Side-chain changes in a minibinder against a Rotaria leucine-rich repeat protein

The surface covered by the binder lay mostly across the β-strands of the target, a disease resistance R13L4/SHOC-2-like LRR domain-containing protein from Rotaria, and extended to the neighbouring loops and the C-terminal end of the sequence used. The binder was a helical miniprotein of 63 residues.

Target sequence: MFNSNLNWDGIPTKIKRAIETSLEHLDEHKFILNDTNIEFIDDYCWDLITCHLKQLLYMNMAHNKLKNLPSHISNLIHLKTLNLTNNHLEKLPPAIISLSHLRILKLGHNHLCSLPRSFGSLKSLEILDLTGNDLHEDSLTNDFFQLSNIYWM

Starting binder sequence: SVSAEGKQIFNRILKEKGKGYDMNNPDDVRAFFEDHADLLAQHHTPEEIQEIFDLFMEVALIQ

A model of the two together, with the target as the first chain:
Amino acid sequence: MFNSNLNWDGIPTKIKRAIETSLEHLDEHKFILNDTNIEFIDDYCWDLITCHLKQLLYMNMAHNKLKNLPSHISNLIHLKTLNLTNNHLEKLPPAIISLSHLRILKLGHNHLCSLPRSFGSLKSLEILDLTGNDLHEDSLTNDFFQLSNIYWM
Amino acid sequence: SVSAEGKQIFNRILKEKGKGYDMNNPDDVRAFFEDHADLLAQHHTPEEIQEIFDLFMEVALIQ
């Protein structure tokens, strides 16, 4: 049962609601914060998510205005699906390669011009959607081309 | 399951024939596989096609 002692001060209502919903349905292992027009999630909110929702398998933050994804994402070590479609992401944190169970990564319609070094280390990856980004072959490392064992959307 | 080479062949087919389909929409995934069934069969077994289809449907049904 979720502990009601959490300090919600300064937590945007939309983020609080998403965390509460995830905790009410904890056995589903889902966090859903899509289509909420959020531009920024501060470190405290990320700490709450990664500390209390460690077992997440699915995270959907699609259709927002996020400009970055911080290294806290690496604490969600069980994550299988990460949906960040339709945001304003310009880069991914290097820590994303720690998501060794990640199967589906949706990054369509962002502003990505590069991917982290060692991105090919995502050995569980099955589907990668990079549609509608600013990626060019010149901006990709040799490690990226080792992802010959995935499907591209 | 599908080999790396088999995945690369499918990726090429999707790049060349996938214009006009929203592969995040399950109806479009079904339509893509139906419309290009003969082309897919030239390069993949029925079991491989089913595996690829199931994965793309899983992705399209994720919200």

In the starting design, the binder's first helix ran beside target residues Ser148 to Trp152. Its third helix lay against the target's Tyr151, Ile127, Ile104 and Lys106, and its tail reached the target's Tyr58. All structures and changes in binding described here were computed from predicted interfaces, and none was measured. Each variant was made from the best design so far and compared with it, and mutations always refer to the binder.

The first variant, Ile62Tyr, was predicted to bind about as well as the starting design. In the binder's tail, Ile62 had rested against the target's Tyr58, Thr81 and Ile104. Tyrosine gave up this packing and made a backbone hydrogen bond to Tyr58, an apparently even trade, and the starting design was kept.

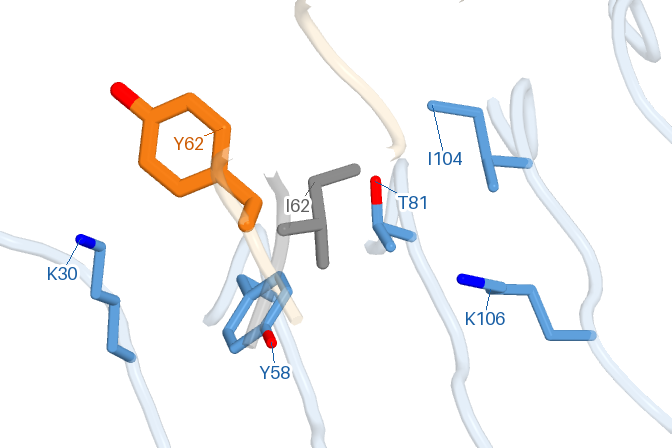
Ile62Tyr near target Tyr58, Thr81 and Ile104, with the old side chain in gray, the new one in orange and target residues in blue. Here and below, any dashes link polar atoms that lie close in one sampled model; the discussion ignores those that don't recur across predictions.

Ala4Pro, His36Gln and Gln50Glu together were predicted to bind better. Near the start of the first helix, Ala4 had touched the target's Asn149, and proline reached Ser148 as well. Positions 36 and 50, in the second and third helices, made no lasting contact before or after. Proline is often well accommodated in a helix's first turn, but no single mutation could be credited. All three were carried forward.

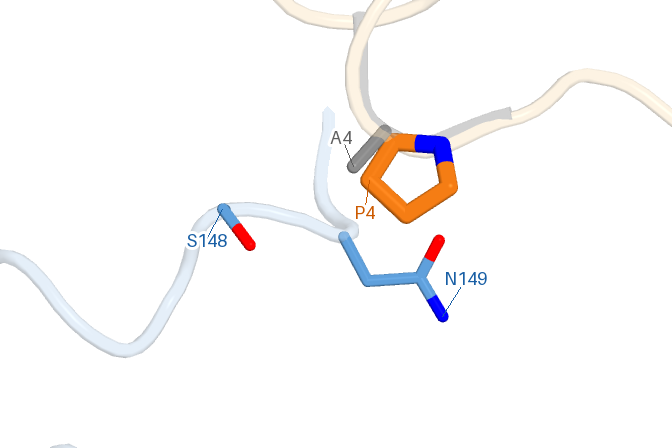
Ala4Pro beside target Ser148 and Asn149.

Lys17Arg, in the first helix, was also favored by the calculation. Neither side chain engaged the target consistently, and both are positively charged, so the contacts offered no explanation. This variant became the best design so far.

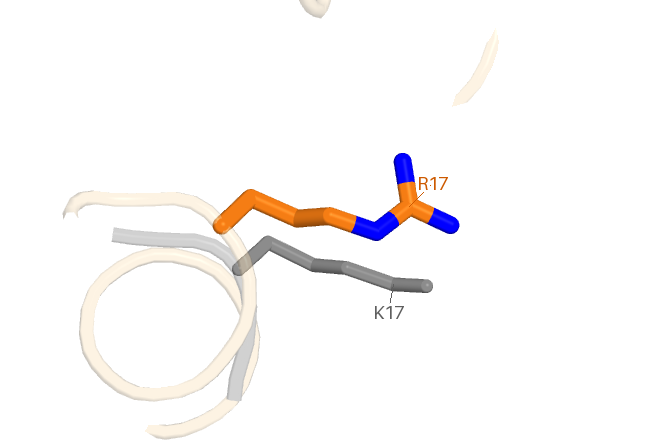
Lys17Arg, with no target residue near enough to be drawn.

Leu55Tyr was predicted to bind much more weakly. Leu55, in the third helix, had lain against the target's Tyr151. Tyrosine kept that contact, touched Ile127 and hydrogen-bonded to Glu126, but the binder's Glu58 lost both its salt bridge to target Arg103 and its contact with Ile104, and the binder's Val59 left Lys106. The larger ring probably disturbed the seating of the helix.

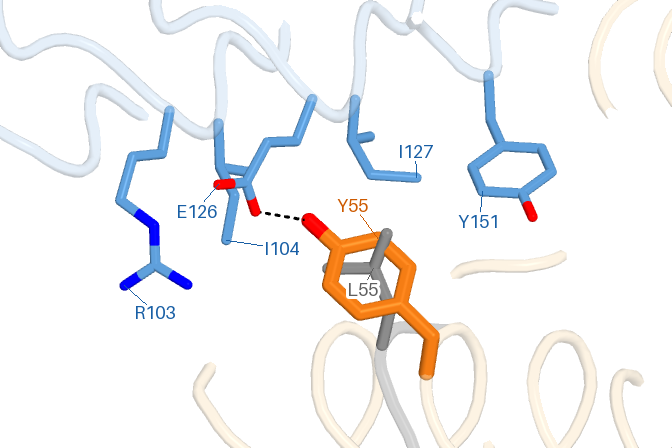
Leu55Tyr among target Arg103, Glu126, Ile127 and Tyr151.

The charge reversal Glu58Arg was computed to be unfavorable. Glutamate on the third helix had paired with the target's Arg103 and leaned on Ile104, whereas arginine only grazed Glu126. The binder's Val59 and Ile62 lost some packing too, although its Leu14 reached target Met153. Losing the charge pair beside Arg103 was the likely cost.

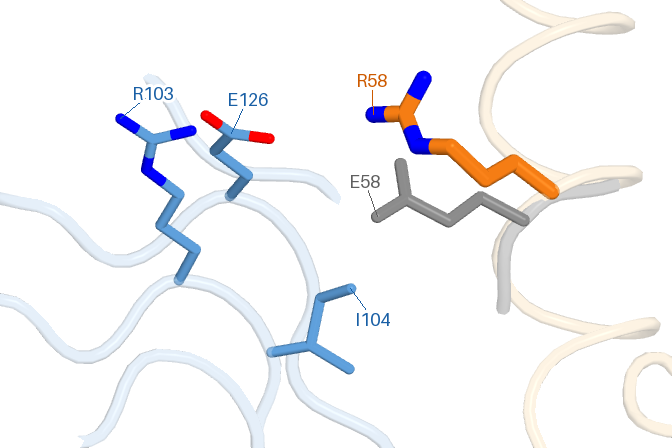
Glu58Arg near target Arg103, Ile104 and Glu126.

The combination of Phe10Asn, Phe56Leu and Gln63Leu was strongly disfavored, and the binder could no longer be placed on the target with confidence. Phe10 in the first helix and Phe56 in the third had both touched the target's Tyr151, with Phe56 also meeting Ile127 and Met153. The terminal Gln63 had made backbone hydrogen bonds to target Asn34 and Asn60. Removing both aromatic rings may have dismantled the hydrophobic centre of the interface, though the three effects could not be separated.

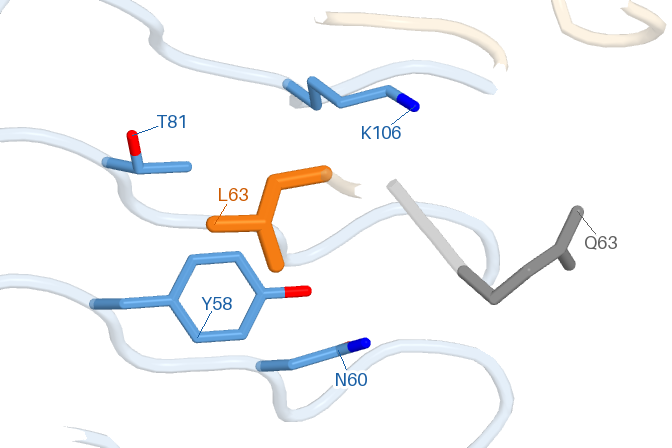
Gln63Leu, laid onto the earlier design's pose, near target Tyr58, Asn60, Thr81 and Lys106.

Phe56Tyr left predicted binding essentially unchanged. The ring still met the target's Ile127, Tyr151 and Met153, and tyrosine added a hydrogen bond to the backbone of Trp152. The binder's Leu55 and Val59 gained some packing, while its Gln63 lost the bond to target Asn60. The site seemed to accept a hydroxyl without rewarding it, and phenylalanine was retained.

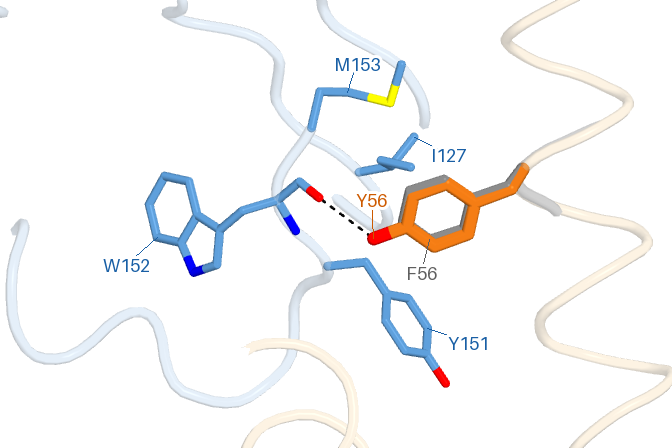
Phe56Tyr with target Ile127, Tyr151, Trp152 and Met153.

A variant carrying Pro4Asn, Gln8Tyr and Ile62Tyr was predicted to bind far worse. In the first helix, asparagine kept the contact with target Asn149 but not Ser148, and Tyr8 lacked even glutamine's light touch on Ser148. Ile62 had by now been nestled among the target's Tyr58, Asn83, Ile104 and Lys106, but tyrosine met only Tyr58 and Lys30. The binder's Lys7 and Asn24 also lost hydrogen bonds to target Asn149 and Asp129, respectively. With both ends of the interface altered, the loss could not be assigned to one mutation.

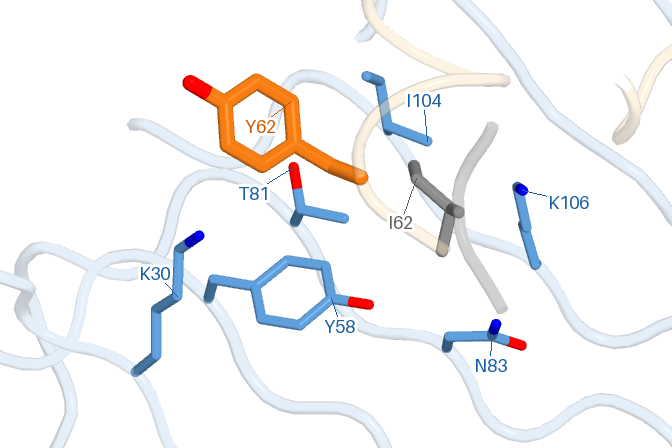
Ile62Tyr among target Lys30, Tyr58, Asn83, Ile104 and Lys106.

Gln8Met was predicted to bind worse. Both residues merely brushed the target's Ser148, so the contacts did not account for the result. A polar side chain may simply suit this edge of the interface better.

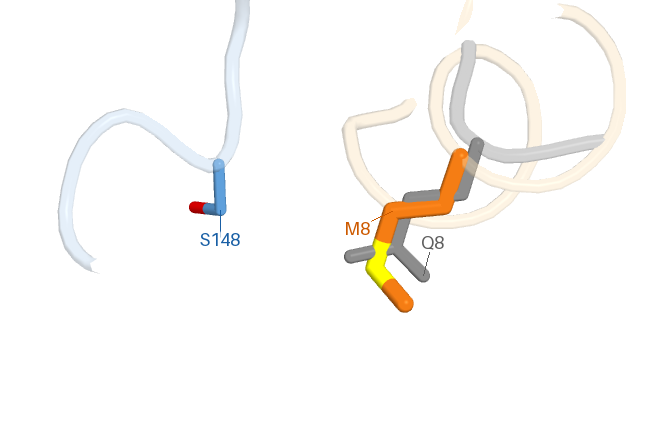
Gln8Met beside target Ser148.

Ile62Tyr, made alone in the best design so far, was disfavored by the calculation. Tyrosine touched the target's Tyr58 and made a backbone hydrogen bond to it, but abandoned Asn83, Ile104 and Lys106. The binder's Asn24 also parted from target Asp129, and its Phe56 from Met153. The same mutation had been neutral in the starting design, perhaps because isoleucine was less extensively engaged there and had less to lose.

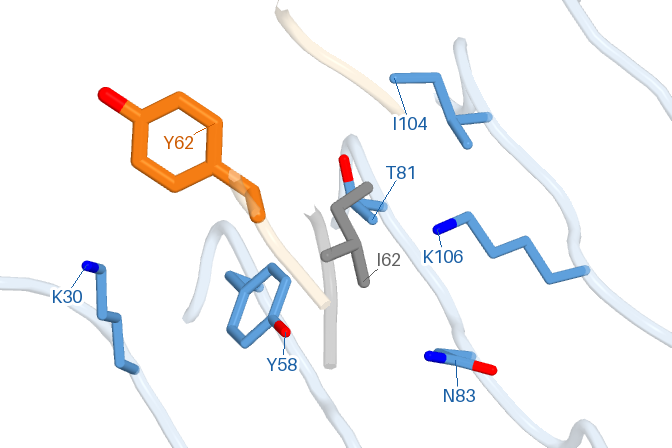
Ile62Tyr with target Lys30, Tyr58, Thr81, Asn83, Ile104 and Lys106.

Ile62Asp was likewise predicted to bind more weakly. Aspartate hydrogen-bonded to the target's Tyr58, Asn60 and Asn83 and preserved the backbone bond to Lys106, but no longer lay against Ile104 or Lys106. The binder's Asn24, Phe56 and Gln63 also lost contacts. The new polar bonds probably did not repay the lost packing and the cost of stripping water from a carboxylate.

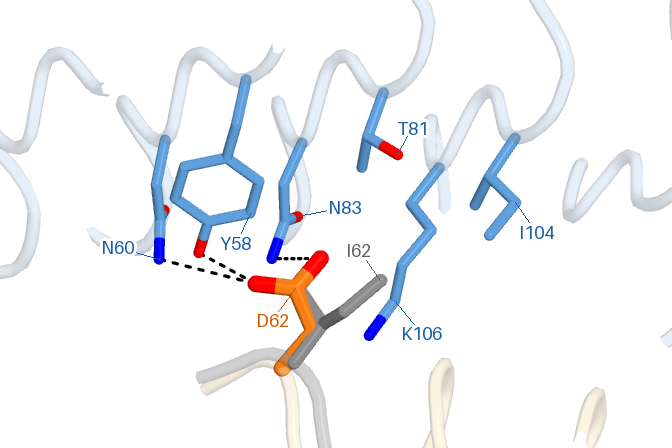
Ile62Asp near target Tyr58, Asn60, Asn83 and Lys106.

Ile62Val was computed to be highly unfavorable. Although only one carbon smaller, valine kept just the contact with the target's Tyr58, losing Asn83, Ile104 and Lys106, and the binder's Phe56 again left target Met153. Taken with tyrosine and aspartate, this suggested that the site depended on isoleucine's reach and shape, and that hydrophobicity alone was insufficient.

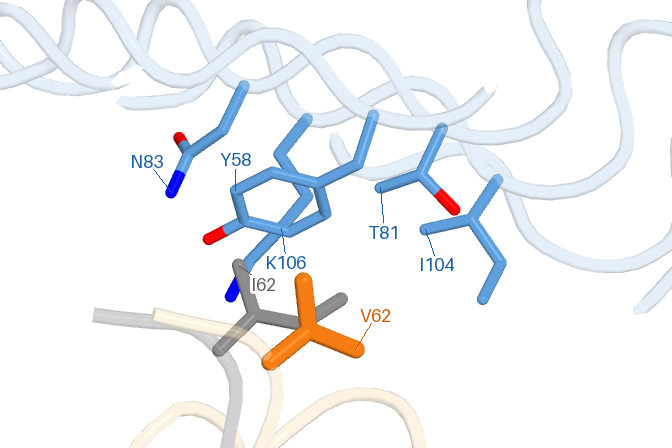
Ile62Val near target Tyr58, Asn83, Ile104 and Lys106.

With Glu58Leu, the binder was predicted to bind much worse. Leucine could not form the salt bridge to the target's Arg103, and it did not hold Ile104 either. The binder's Ile62 shifted toward target Thr81 and away from Asn83 and Lys106. A positive and a neutral replacement had now both been disfavored, which supported a role for the negative charge at position 58.

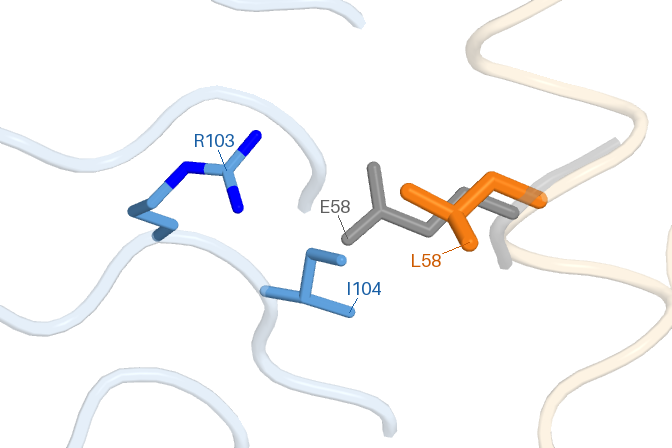
Glu58Leu beside target Arg103 and Ile104.

Leu55Asn was strongly disfavored by the calculation. Where leucine had sat against the target's Tyr151, the polar asparagine only skimmed Tyr151 and Ile127. Further along the binder, Phe56, Glu58 and Ile62 came away from target Ile127, Ile104 and Asn83, respectively. Since tyrosine had also fared poorly, position 55 appeared to need a medium-sized nonpolar side chain.

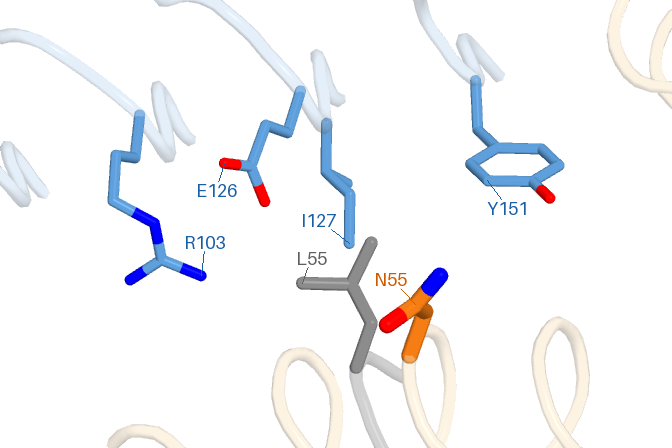
Leu55Asn near target Glu126, Ile127 and Tyr151.

Val59Phe was predicted to bind more tightly. Valine, late in the third helix, had touched the target's Ile104, Lys106 and Ile127. Phenylalanine gave up Ile104, kept the others along with the backbone hydrogen bond to Lys106, and extended to Asp129 and Met153. The binder's Leu14 also reached Met153, while its Gln63 lost the bond to target Asn60. The ring plausibly covered surface that valine was too short to reach, and this variant became the best design so far.

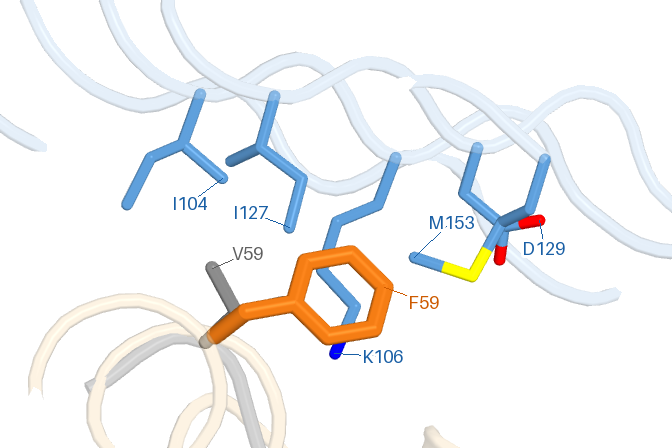
Val59Phe among target Ile104, Lys106, Ile127, Asp129 and Met153.

Asn11Lys, Met23Tyr and Phe59Asp in combination were predicted to bind far more weakly. Asn11, in the first helix, had hydrogen-bonded to the backbone of the target's Ile150 and Trp152, whereas lysine found no regular partner. Loop residue 23 moved from target Met153 to Trp152, and Asp59 traded the ring's broad packing for a salt bridge to Lys106. The whole binder shifted, and its Pro4 and Lys7 lost interactions with target Asn149. The new charge pair evidently did not offset these losses, though no one mutation could be blamed.

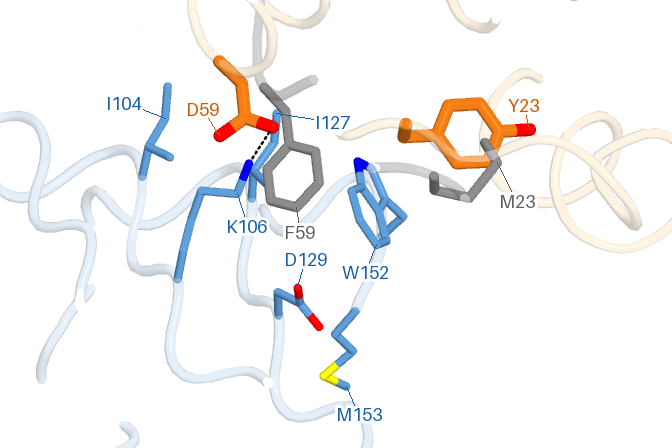
Phe59Asp and Met23Tyr near target Lys106, Ile127, Trp152 and Met153.

Ile52Trp was computed to be very unfavorable. Isoleucine in the third helix had adjoined the target's Tyr151, but tryptophan had no persistent contact. The binder's Phe10 and Phe56 now touched target Ile150 and its Met23 touched Trp152, while its Lys7 lost the hydrogen bonds to Asn149. The indole was probably too bulky for the cluster around Tyr151 and rearranged it.

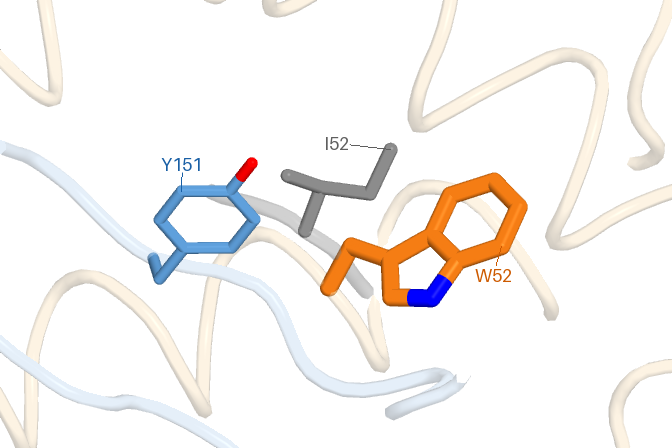
Ile52Trp beside target Tyr151.

Val2Met, in the binder's N-terminal loop, was predicted to bind far worse. Valine had only glanced the target's Asn149 and Tyr151, and methionine only Tyr151, too small a difference to explain the result. The effect may have been indirect, since the binder's Pro4, Lys7 and Gln8 lost contacts with target Asn149, Ile150 and Ser148, respectively.

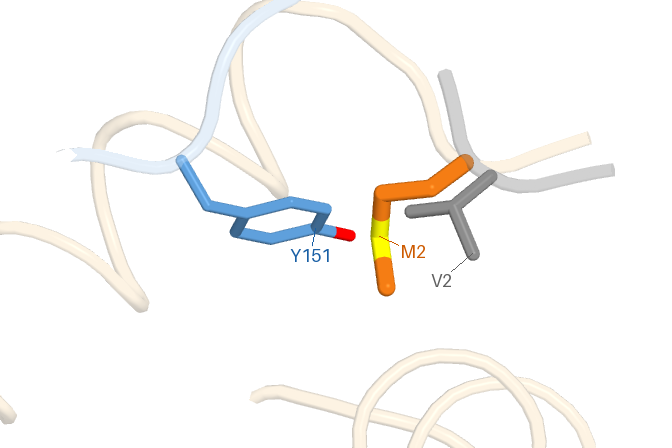
Val2Met near target Tyr151.

Lys7Arg was heavily disfavored by the calculation. Arginine in the first helix reproduced lysine's hydrogen bonds to the target's Asn149 and its packing along Asn149, Ile150 and Tyr151, and added a bond to the backbone of Ser148. The binder's Gln8 lost its own bond to that backbone, and its Leu14 left target Met153, while its Asn11 gained contact with Trp152. The larger guanidinium group may have displaced Gln8, but these exchanges did not readily explain so large a penalty.

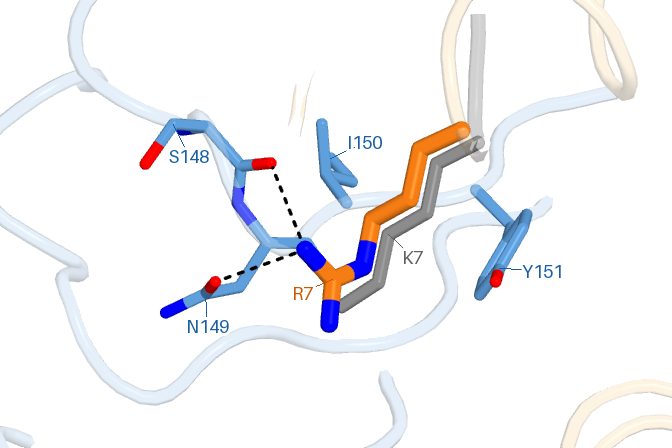
Lys7Arg alongside target Ser148, Asn149, Ile150 and Tyr151.

The best design overall carried Ala4Pro, Lys17Arg, His36Gln, Gln50Glu and Val59Phe. It was predicted to bind far better than the starting design, and its interface was modelled with confidence.

Final binder sequence: SVSPEGKQIFNRILKERGKGYDMNNPDDVRAFFEDQADLLAQHHTPEEIEEIFDLFMEFALIQ

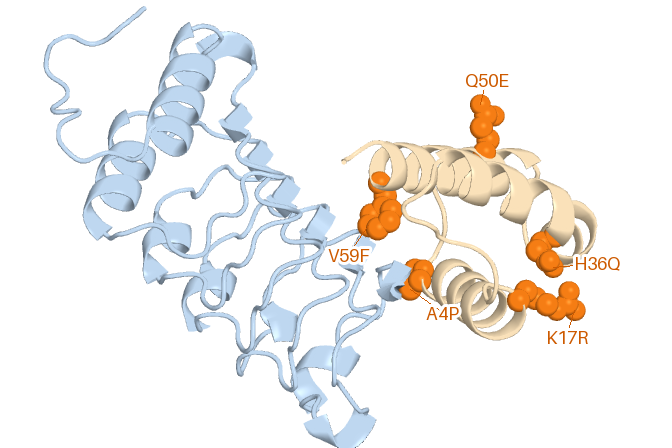
The final complex, with the target in pale blue, the binder in pale orange and side chains that differ from the start as orange spheres.

Overall, the predictions favored a binder that closely covered the target's Tyr151, Ile127 and Met153 with nonpolar side chains. Binder Phe10, Ile52, Leu55 and Phe56 surrounded Tyr151, with aliphatic residues preferred at 52 and 55 and either phenylalanine or tyrosine accepted at 56. Phenylalanine was preferred to valine at 59, where it spanned the target's Lys106, Ile127, Asp129 and Met153. In the tail, no replacement improved on isoleucine at 62, set among target Tyr58, Ile104 and Lys106.

Around this centre, the calculation favored glutamate at binder position 58 opposite the target's Arg103, and Lys7 and Gln8 along target Ser148 and Asn149, with valine retained at 2. Binder Asn11 and Asn24 supplied further hydrogen bonds, although neither was tested alone. The predictions argued against bulky rings at 52 and 55, a small polar residue at 55, removal of the negative charge at 58, and trading nonpolar packing for extra polar bonds. Even conservative exchanges such as Ile62Val and Lys7Arg carried large predicted penalties.